The site on the chaperone modulator CbpM posed a problem of mixed chemistry: a largely helical surface where aliphatic and aromatic side chains lay among arginines and acidic residues. A binder had to cover nonpolar surface while accommodating charges of both signs. The structures and binding effects described here were computed, and only experiment could confirm them.

Target sequence: MNQDELVALKILCTHYEVDMSFFSRLHELDLIEIYTEKQVDYVHRDKVGDIERMIRLHMELDINHEGIDTIFNLLDKIDRLESEVTSMRNKLRRYEEDL

Starting nanobody, numbered sequentially along the chain: DVQLVESGGGLVQAGGSLRVSCAASGRGISKYDLGWFRQAPGKEREFVAAITPLLGDTYYADSVKGRFTISRDSAKNTVYLQMNSLKPEDTAVYYCAAGLNLLGPRYGGFLYGSYWGQGTQVTVSS

Predicted starting complex, target first:
């Protein structure tokens, strides 16, 4: 595991002024993965963007952990639907070009 | 409340360069994604670039990738867009944005910008 790909949760707690318990609850709901090495908790760097979004939803909009879970499930569904629309448009374009 | 004030727009010849700036202020501004959108006459507002608050990761629309660079001066809470190799197609009003979800290139440049500036005109002549 490349240490440059990990971000300590303490950095997020300090920057965003959020308690460690917030991340523990997200982990319990399977919204984030936490890795522990030598008693330090980490997340993958590429997941920090989603975690920052979860923090902002909680801190700015007072959305609880279950609400965050619902929001991310809906965003995931939107992503899947947009990908399906793009695929259908690409197939239709190719059909029209073959005419 | 967050306030965003753009500056640096103007007239420039094709192939030229221009830097636009956005002075950001307000409580919690260091926690927001900052970014740029643009709107040409008769077109929908489109995503241009964004920079994340903690890690400073950058994202660009395909149409500007390699030509534009977003950066941030955290000491001044100012975000910059350096625009090189400008084309007439880049002519637009450029808007600074801050918000909860500026990482949304997966939504076709869709961003939940909670705050917007007034915009600065960039005109690229041939």

In the starting model, the binder's CDR1 lay against target H15, Y16, E17 and R56. CDR2 covered target I11, L12, R45 and V48, while CDR3 reached from target E60 and L61 across to I78 and D79.

## Trial 1: D33W/D57K

Compared with the starting design, the binder carrying D33W/D57K showed a large loss of predicted affinity. Binder D33 had formed a salt bridge with target R56, despite lying near target E52, and binder D57 had paired with target R45. The variant could not be placed reliably. Removing one arginine's partner and facing the other with a lysine could both have contributed.

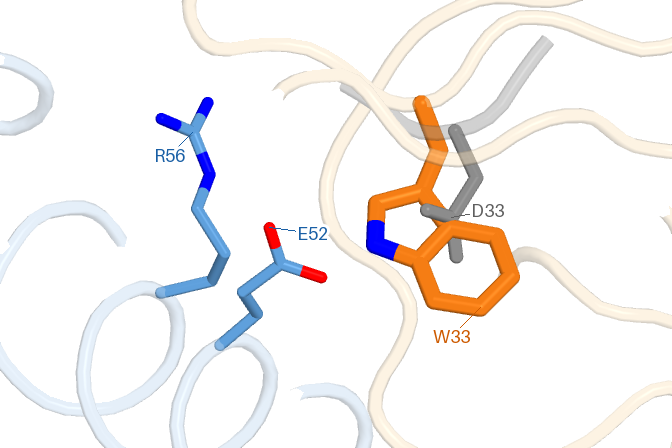
D33W beside target E52 and R56, with the old side chain gray, the new one orange and target residues blue. Only one of the repeated predictions is pictured each time, with dashes for its possible hydrogen bonds; the discussion ignores those that don't recur across predictions.

## Trial 2: L54F/D57S/L100S

Following L54F/D57S/L100S, the nanobody was predicted to bind more weakly. Binder L54 had nestled against target I11, L12, H15 and Y16, and binder L100 against target R56, E60 and L61. The substitutions enlarged one leucine, made the other small and polar, and removed the charge facing target R45. Without a dependable pose, their effects could not be separated.

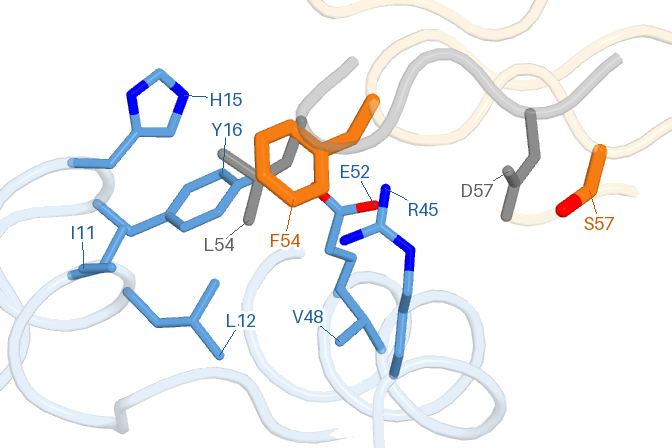
L54F and D57S among target I11, L12, H15, Y16 and R45.

## Trial 3: S30D/K31R/L100R

The S30D/K31R/L100R change seemed to hurt modelled binding. Binder S30 had made a backbone hydrogen bond with target H15, while binder K31 lay along target Y16 and paired with E17. The new arrangement was uncertain, but an arginine at binder position 100 may have been unwelcome beside target R56.

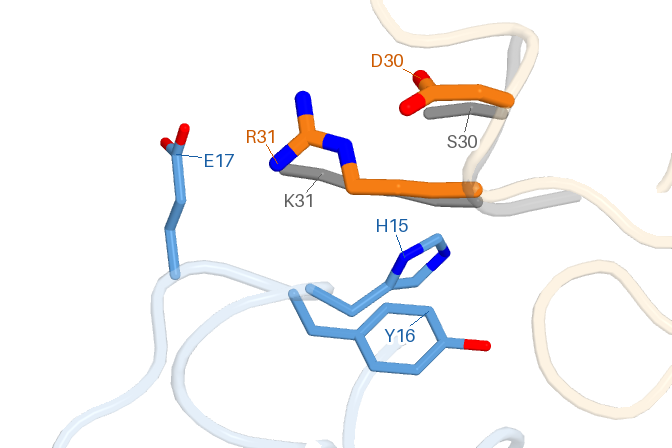
K31R and S30D near target H15, Y16 and E17.

## Trial 4: G28N/Y107W

For G28N/Y107W, predicted binding went up, and this became the working design. Binder position 28 had no persistent contact before or after. Binder Y107 had rested on target I78, whereas the tryptophan only grazed target R53. Elsewhere, binder R27 gained a salt bridge to target E60, and binder L54 a backbone hydrogen bond to target E52, so the benefit may have been indirect.

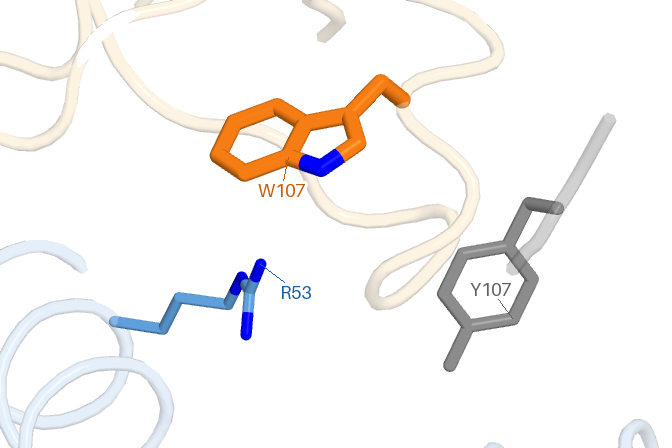
Y107W near target R53, with the old binder superimposed on the new pose.

## Trial 5: G56D/G99F/G108W

With G56D/G99F/G108W, the binder's computed hold tightened, and all three substitutions were carried forward. None of the new side chains engaged the target steadily, and binder G99 had only brushed target R56. The two interactions gained in trial 4 disappeared, but binder K31 gained packing against target E17, binder L100 against target E60, and binder N101 made a backbone hydrogen bond with target R56. Replacing flexible glycines may have settled the loops differently.

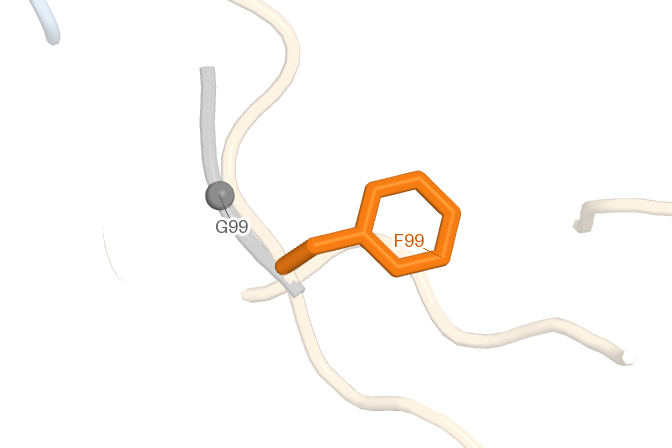
G99F, with no target residue close enough to draw.

## Trial 6: I29L/G109R/F110Y

The I29L/G109R/F110Y variant was expected to bind about on par with the working design, and was not kept. These positions made no lasting contact with the target in either form, which probably explained why even an added charge mattered little.

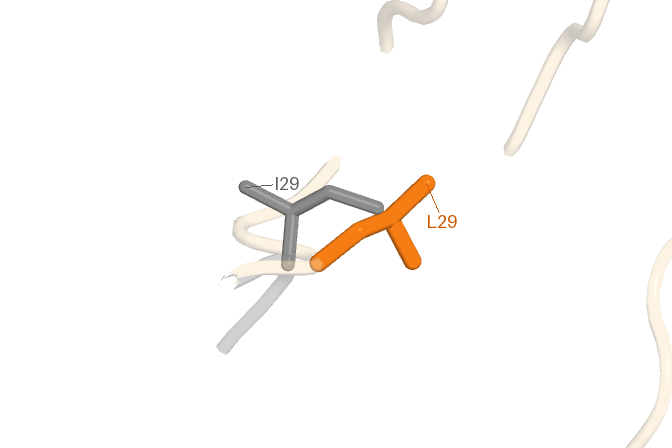
I29L, with no target residue within drawing distance.

## Trial 7: I29L/F110Y

Relative to the working design, the binder carrying I29L/F110Y showed essentially no change in predicted affinity. Both positions again lacked stable target contacts. Omitting G109R made no evident difference, which argued against the arginine having masked a benefit, and the working design stood.

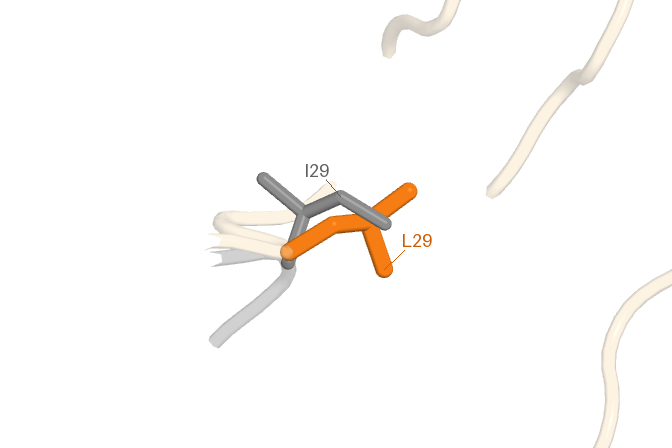
I29L, shown without any nearby target residue.

## Trial 8: P53Y/L55A

After P53Y/L55A, the nanobody was predicted to bind far more weakly. Binder P53 had sat against target Y16, and binder L55 against target R45 and V48. No trustworthy pose emerged. Tyrosine may have been too bulky or released a turn that proline maintained, while alanine would have offered much less nonpolar surface than leucine.

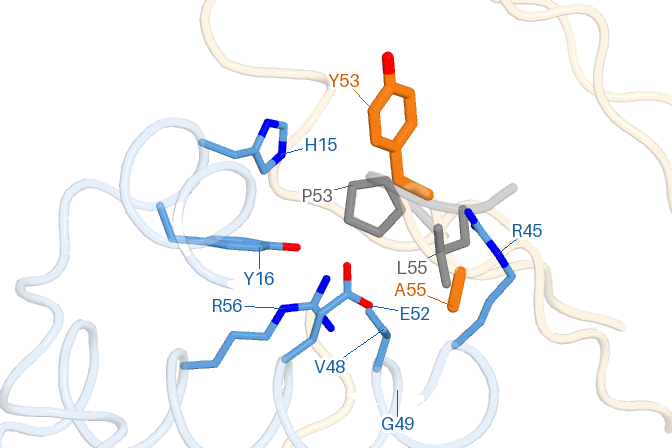
P53Y and L55A with target Y16, R45, V48 and their neighbours.

## Trial 9: L54F/L55V

The L54F/L55V pair appeared to weaken computed binding. Binder F54 kept the leucine's contacts with target I11, L12 and H15 and also reached V7 and Y16. Binder V55 still met target R45 and V48, adding a backbone hydrogen bond to R45. These richer contacts did not explain the loss, although binder D33 now lay near target E52, a possible source of repulsion.

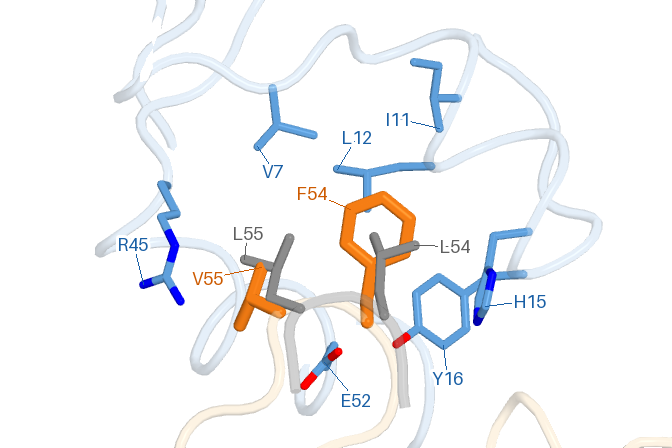
L54F and L55V among target V7, I11, L12, H15, Y16, R45 and E52.

## Trial 10: K31Y/L55E

For K31Y/L55E, predicted binding fell sharply. Binder Y31 retained contact with target Y16 and R56 and hydrogen bonded to E60, but gave up the lysine's salt bridge to target E17. Binder E55 still lay against target R45 and V48 and paired with the arginine, while binder D57 lost that pairing. The new salt bridge thus only replaced an old one, plausibly at the cost of desolvating a carboxylate beside a valine.

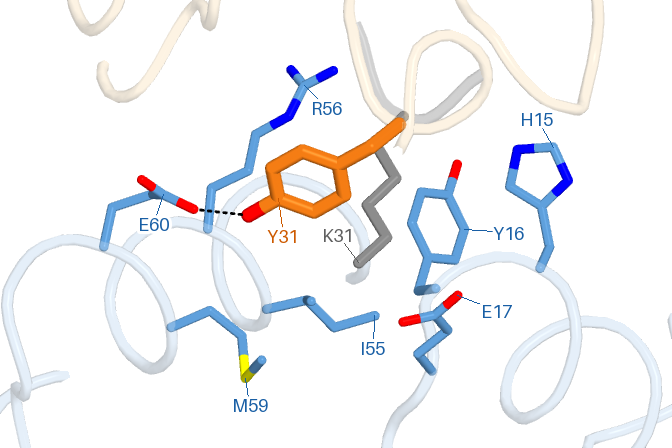
K31Y surrounded by target H15, Y16, E17, R56 and E60.

## Trial 11: P53H/L55R

With P53H/L55R, the modelled grip loosened greatly. The binder's proline had touched target Y16 and its leucine target R45 and V48, but the replacements could not be located with confidence. Binder R55 might have repelled target R45. As in trial 8, both positions changed together, so neither could be blamed alone.

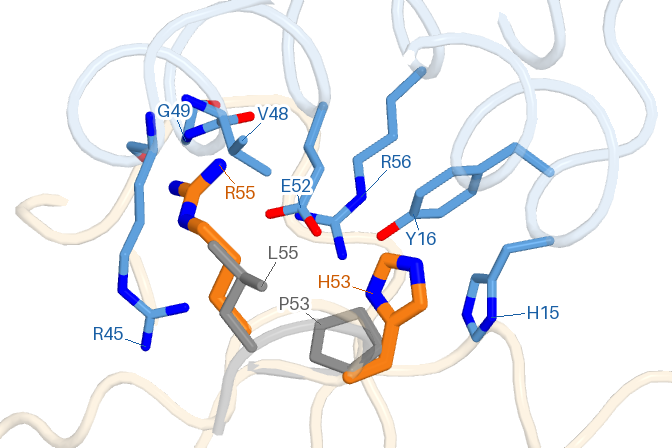
P53H and L55R near target Y16, R45, V48 and E52, with the variant laid onto the earlier design's pose.

## Trial 12: D33L/L103V

The D33L/L103V variant was expected to bind much more weakly than the working design. Binder L33 scarcely reached target R56, where aspartate had made a salt bridge, and the shorter V103 lost the leucine's contact with target L75. Binder N101 also lost its hydrogen bond to target R56, and binder Y112 its packing against target E60. New contacts from binder Y32 to target E60 and binder W107 to target R53 evidently did not compensate. Together with trial 1, this suggested that target R56 favored an acidic partner.

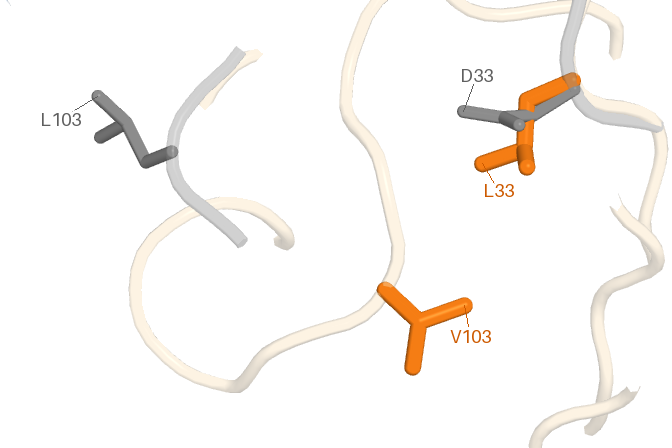
L103V and D33L, with the old binder laid onto the new pose and no target residue near enough to draw.

## Trial 13: L55D/L102T

Against the working design, the binder carrying L55D/L102T showed a large drop in computed affinity. Binder D55 took over the salt bridge to target R45 from binder D57, but lost the leucine's packing on target R45 and V48. Binder L102 had spanned target R56, L57 and L61, whereas threonine reached only L57. Poorer nonpolar coverage in both places was a likely cause.

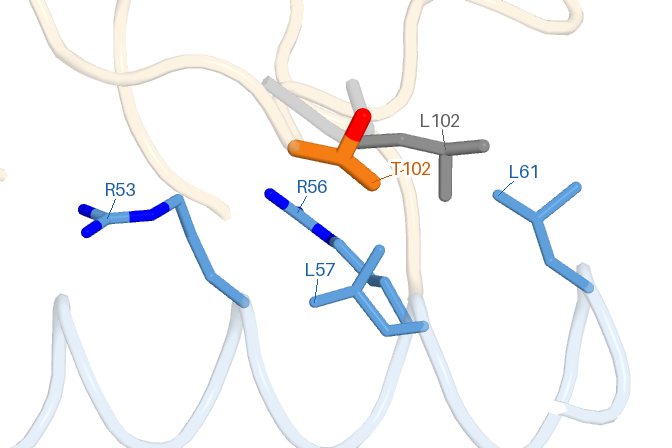
L102T beside target R53, R56, L57 and L61.

## Trial 14: L54G/L102Y/W107Y

Following L54G/L102Y/W107Y, predicted binding was far weaker. In the working design, binder L54 covered target I11, L12 and H15, binder L102 covered target R56, L57 and L61, and binder W107 had come to rest on target I78. The variant had no well-defined pose. Glycine removed the first side chain entirely, and tyrosine may have fitted poorly at 102; the reversion at 107 could not be judged separately.

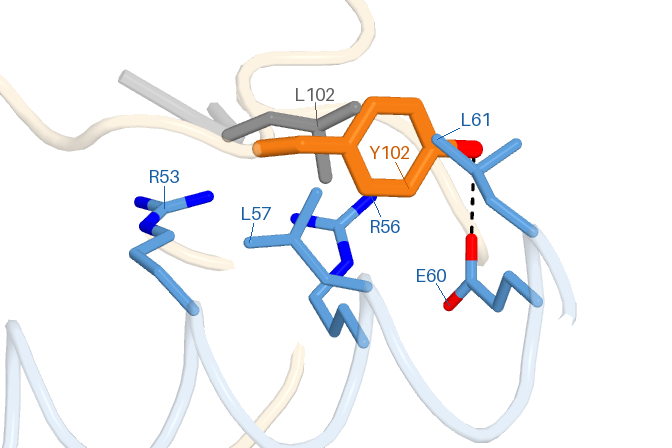
L102Y among target R53, R56, L57, E60 and L61.

## Trial 15: I29V/D57S/P105W

The I29V/D57S/P105W change seemed to help modelled binding, and it entered the working design. Binder S57 gave up the salt bridge to target R45, binder W105 lost the proline's glancing contact with target R53, and binder position 29 remained without a steady partner. The contacts did not account for the gain, but that salt bridge was evidently dispensable in this setting.

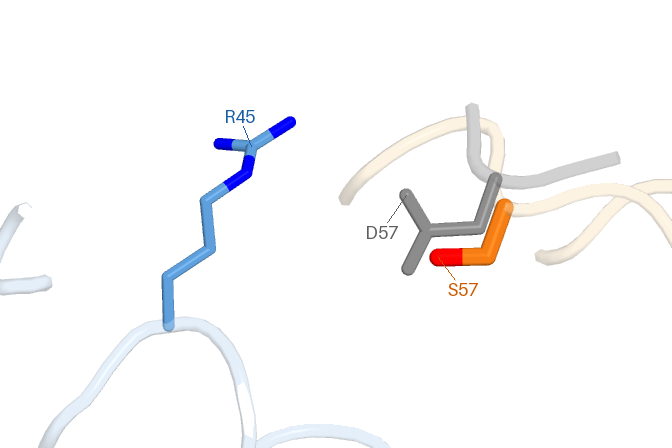
D57S beside target R45.

## Trial 16: Y32Q/L55D/G104W

For Y32Q/L55D/G104W, predicted binding dropped steeply. Binder Y32 and G104 had only skimmed target R56 and R53, respectively, whereas binder L55 had lain against target R45 and V48. No reliable pose was found. Losing that leucine fitted the earlier pattern, although a tryptophan in place of glycine could also have distorted CDR3.

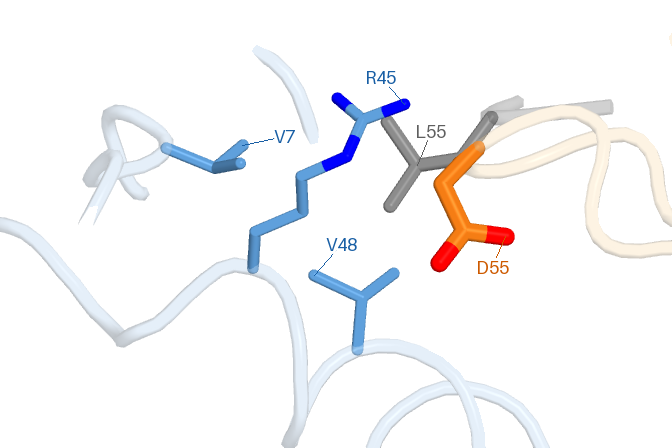
L55D near target V7, R45 and V48, with the variant superimposed on the earlier design's pose.

## What the predictions favored

The best design came from trial 15 and carried G28N/I29V/G56D/D57S/G99F/P105W/Y107W/G108W. It was predicted to bind far better than the start, with moderate confidence in the modelled interface.

Final sequence: DVQLVESGGGLVQAGGSLRVSCAASGRNVSKYDLGWFRQAPGKEREFVAAITPLLDSTYYADSVKGRFTISRDSAKNTVYLQMNSLKPEDTAVYYCAAFLNLLGWRWWGFLYGSYWGQGTQVTVSS

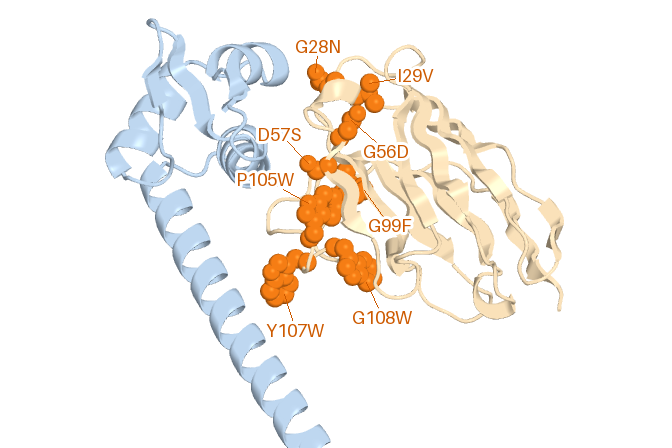
The final complex, with the target pale blue, the binder pale orange and side chains that differ from the start as orange spheres.

The predictions favored medium-sized nonpolar side chains at the core of the interface: binder P53 on target Y16, L54 on target I11, L12 and H15, L55 on target R45 and V48, and L100 and L102 along the target helix from R56 to L61. Aromatic rings extended this packing, with binder W107 on target I78 and Y112 on target E60 and L61. Complementary charges surrounded it: binder K31 with target E17, D33 with target R56, and R106, which was never varied, with target D79 and E82. Binder S30, K31 and N101 added backbone hydrogen bonds.

Variants that shrank, enlarged or charged the core residues, or removed the charge at binder 31 or 33, fared worse, including every one that replaced L55. Because substitutions always came in groups, these preferences remained inferences. The computed gains came from keeping the core leucines and those paired charges intact while varying loop positions at or beyond the edge of the interface.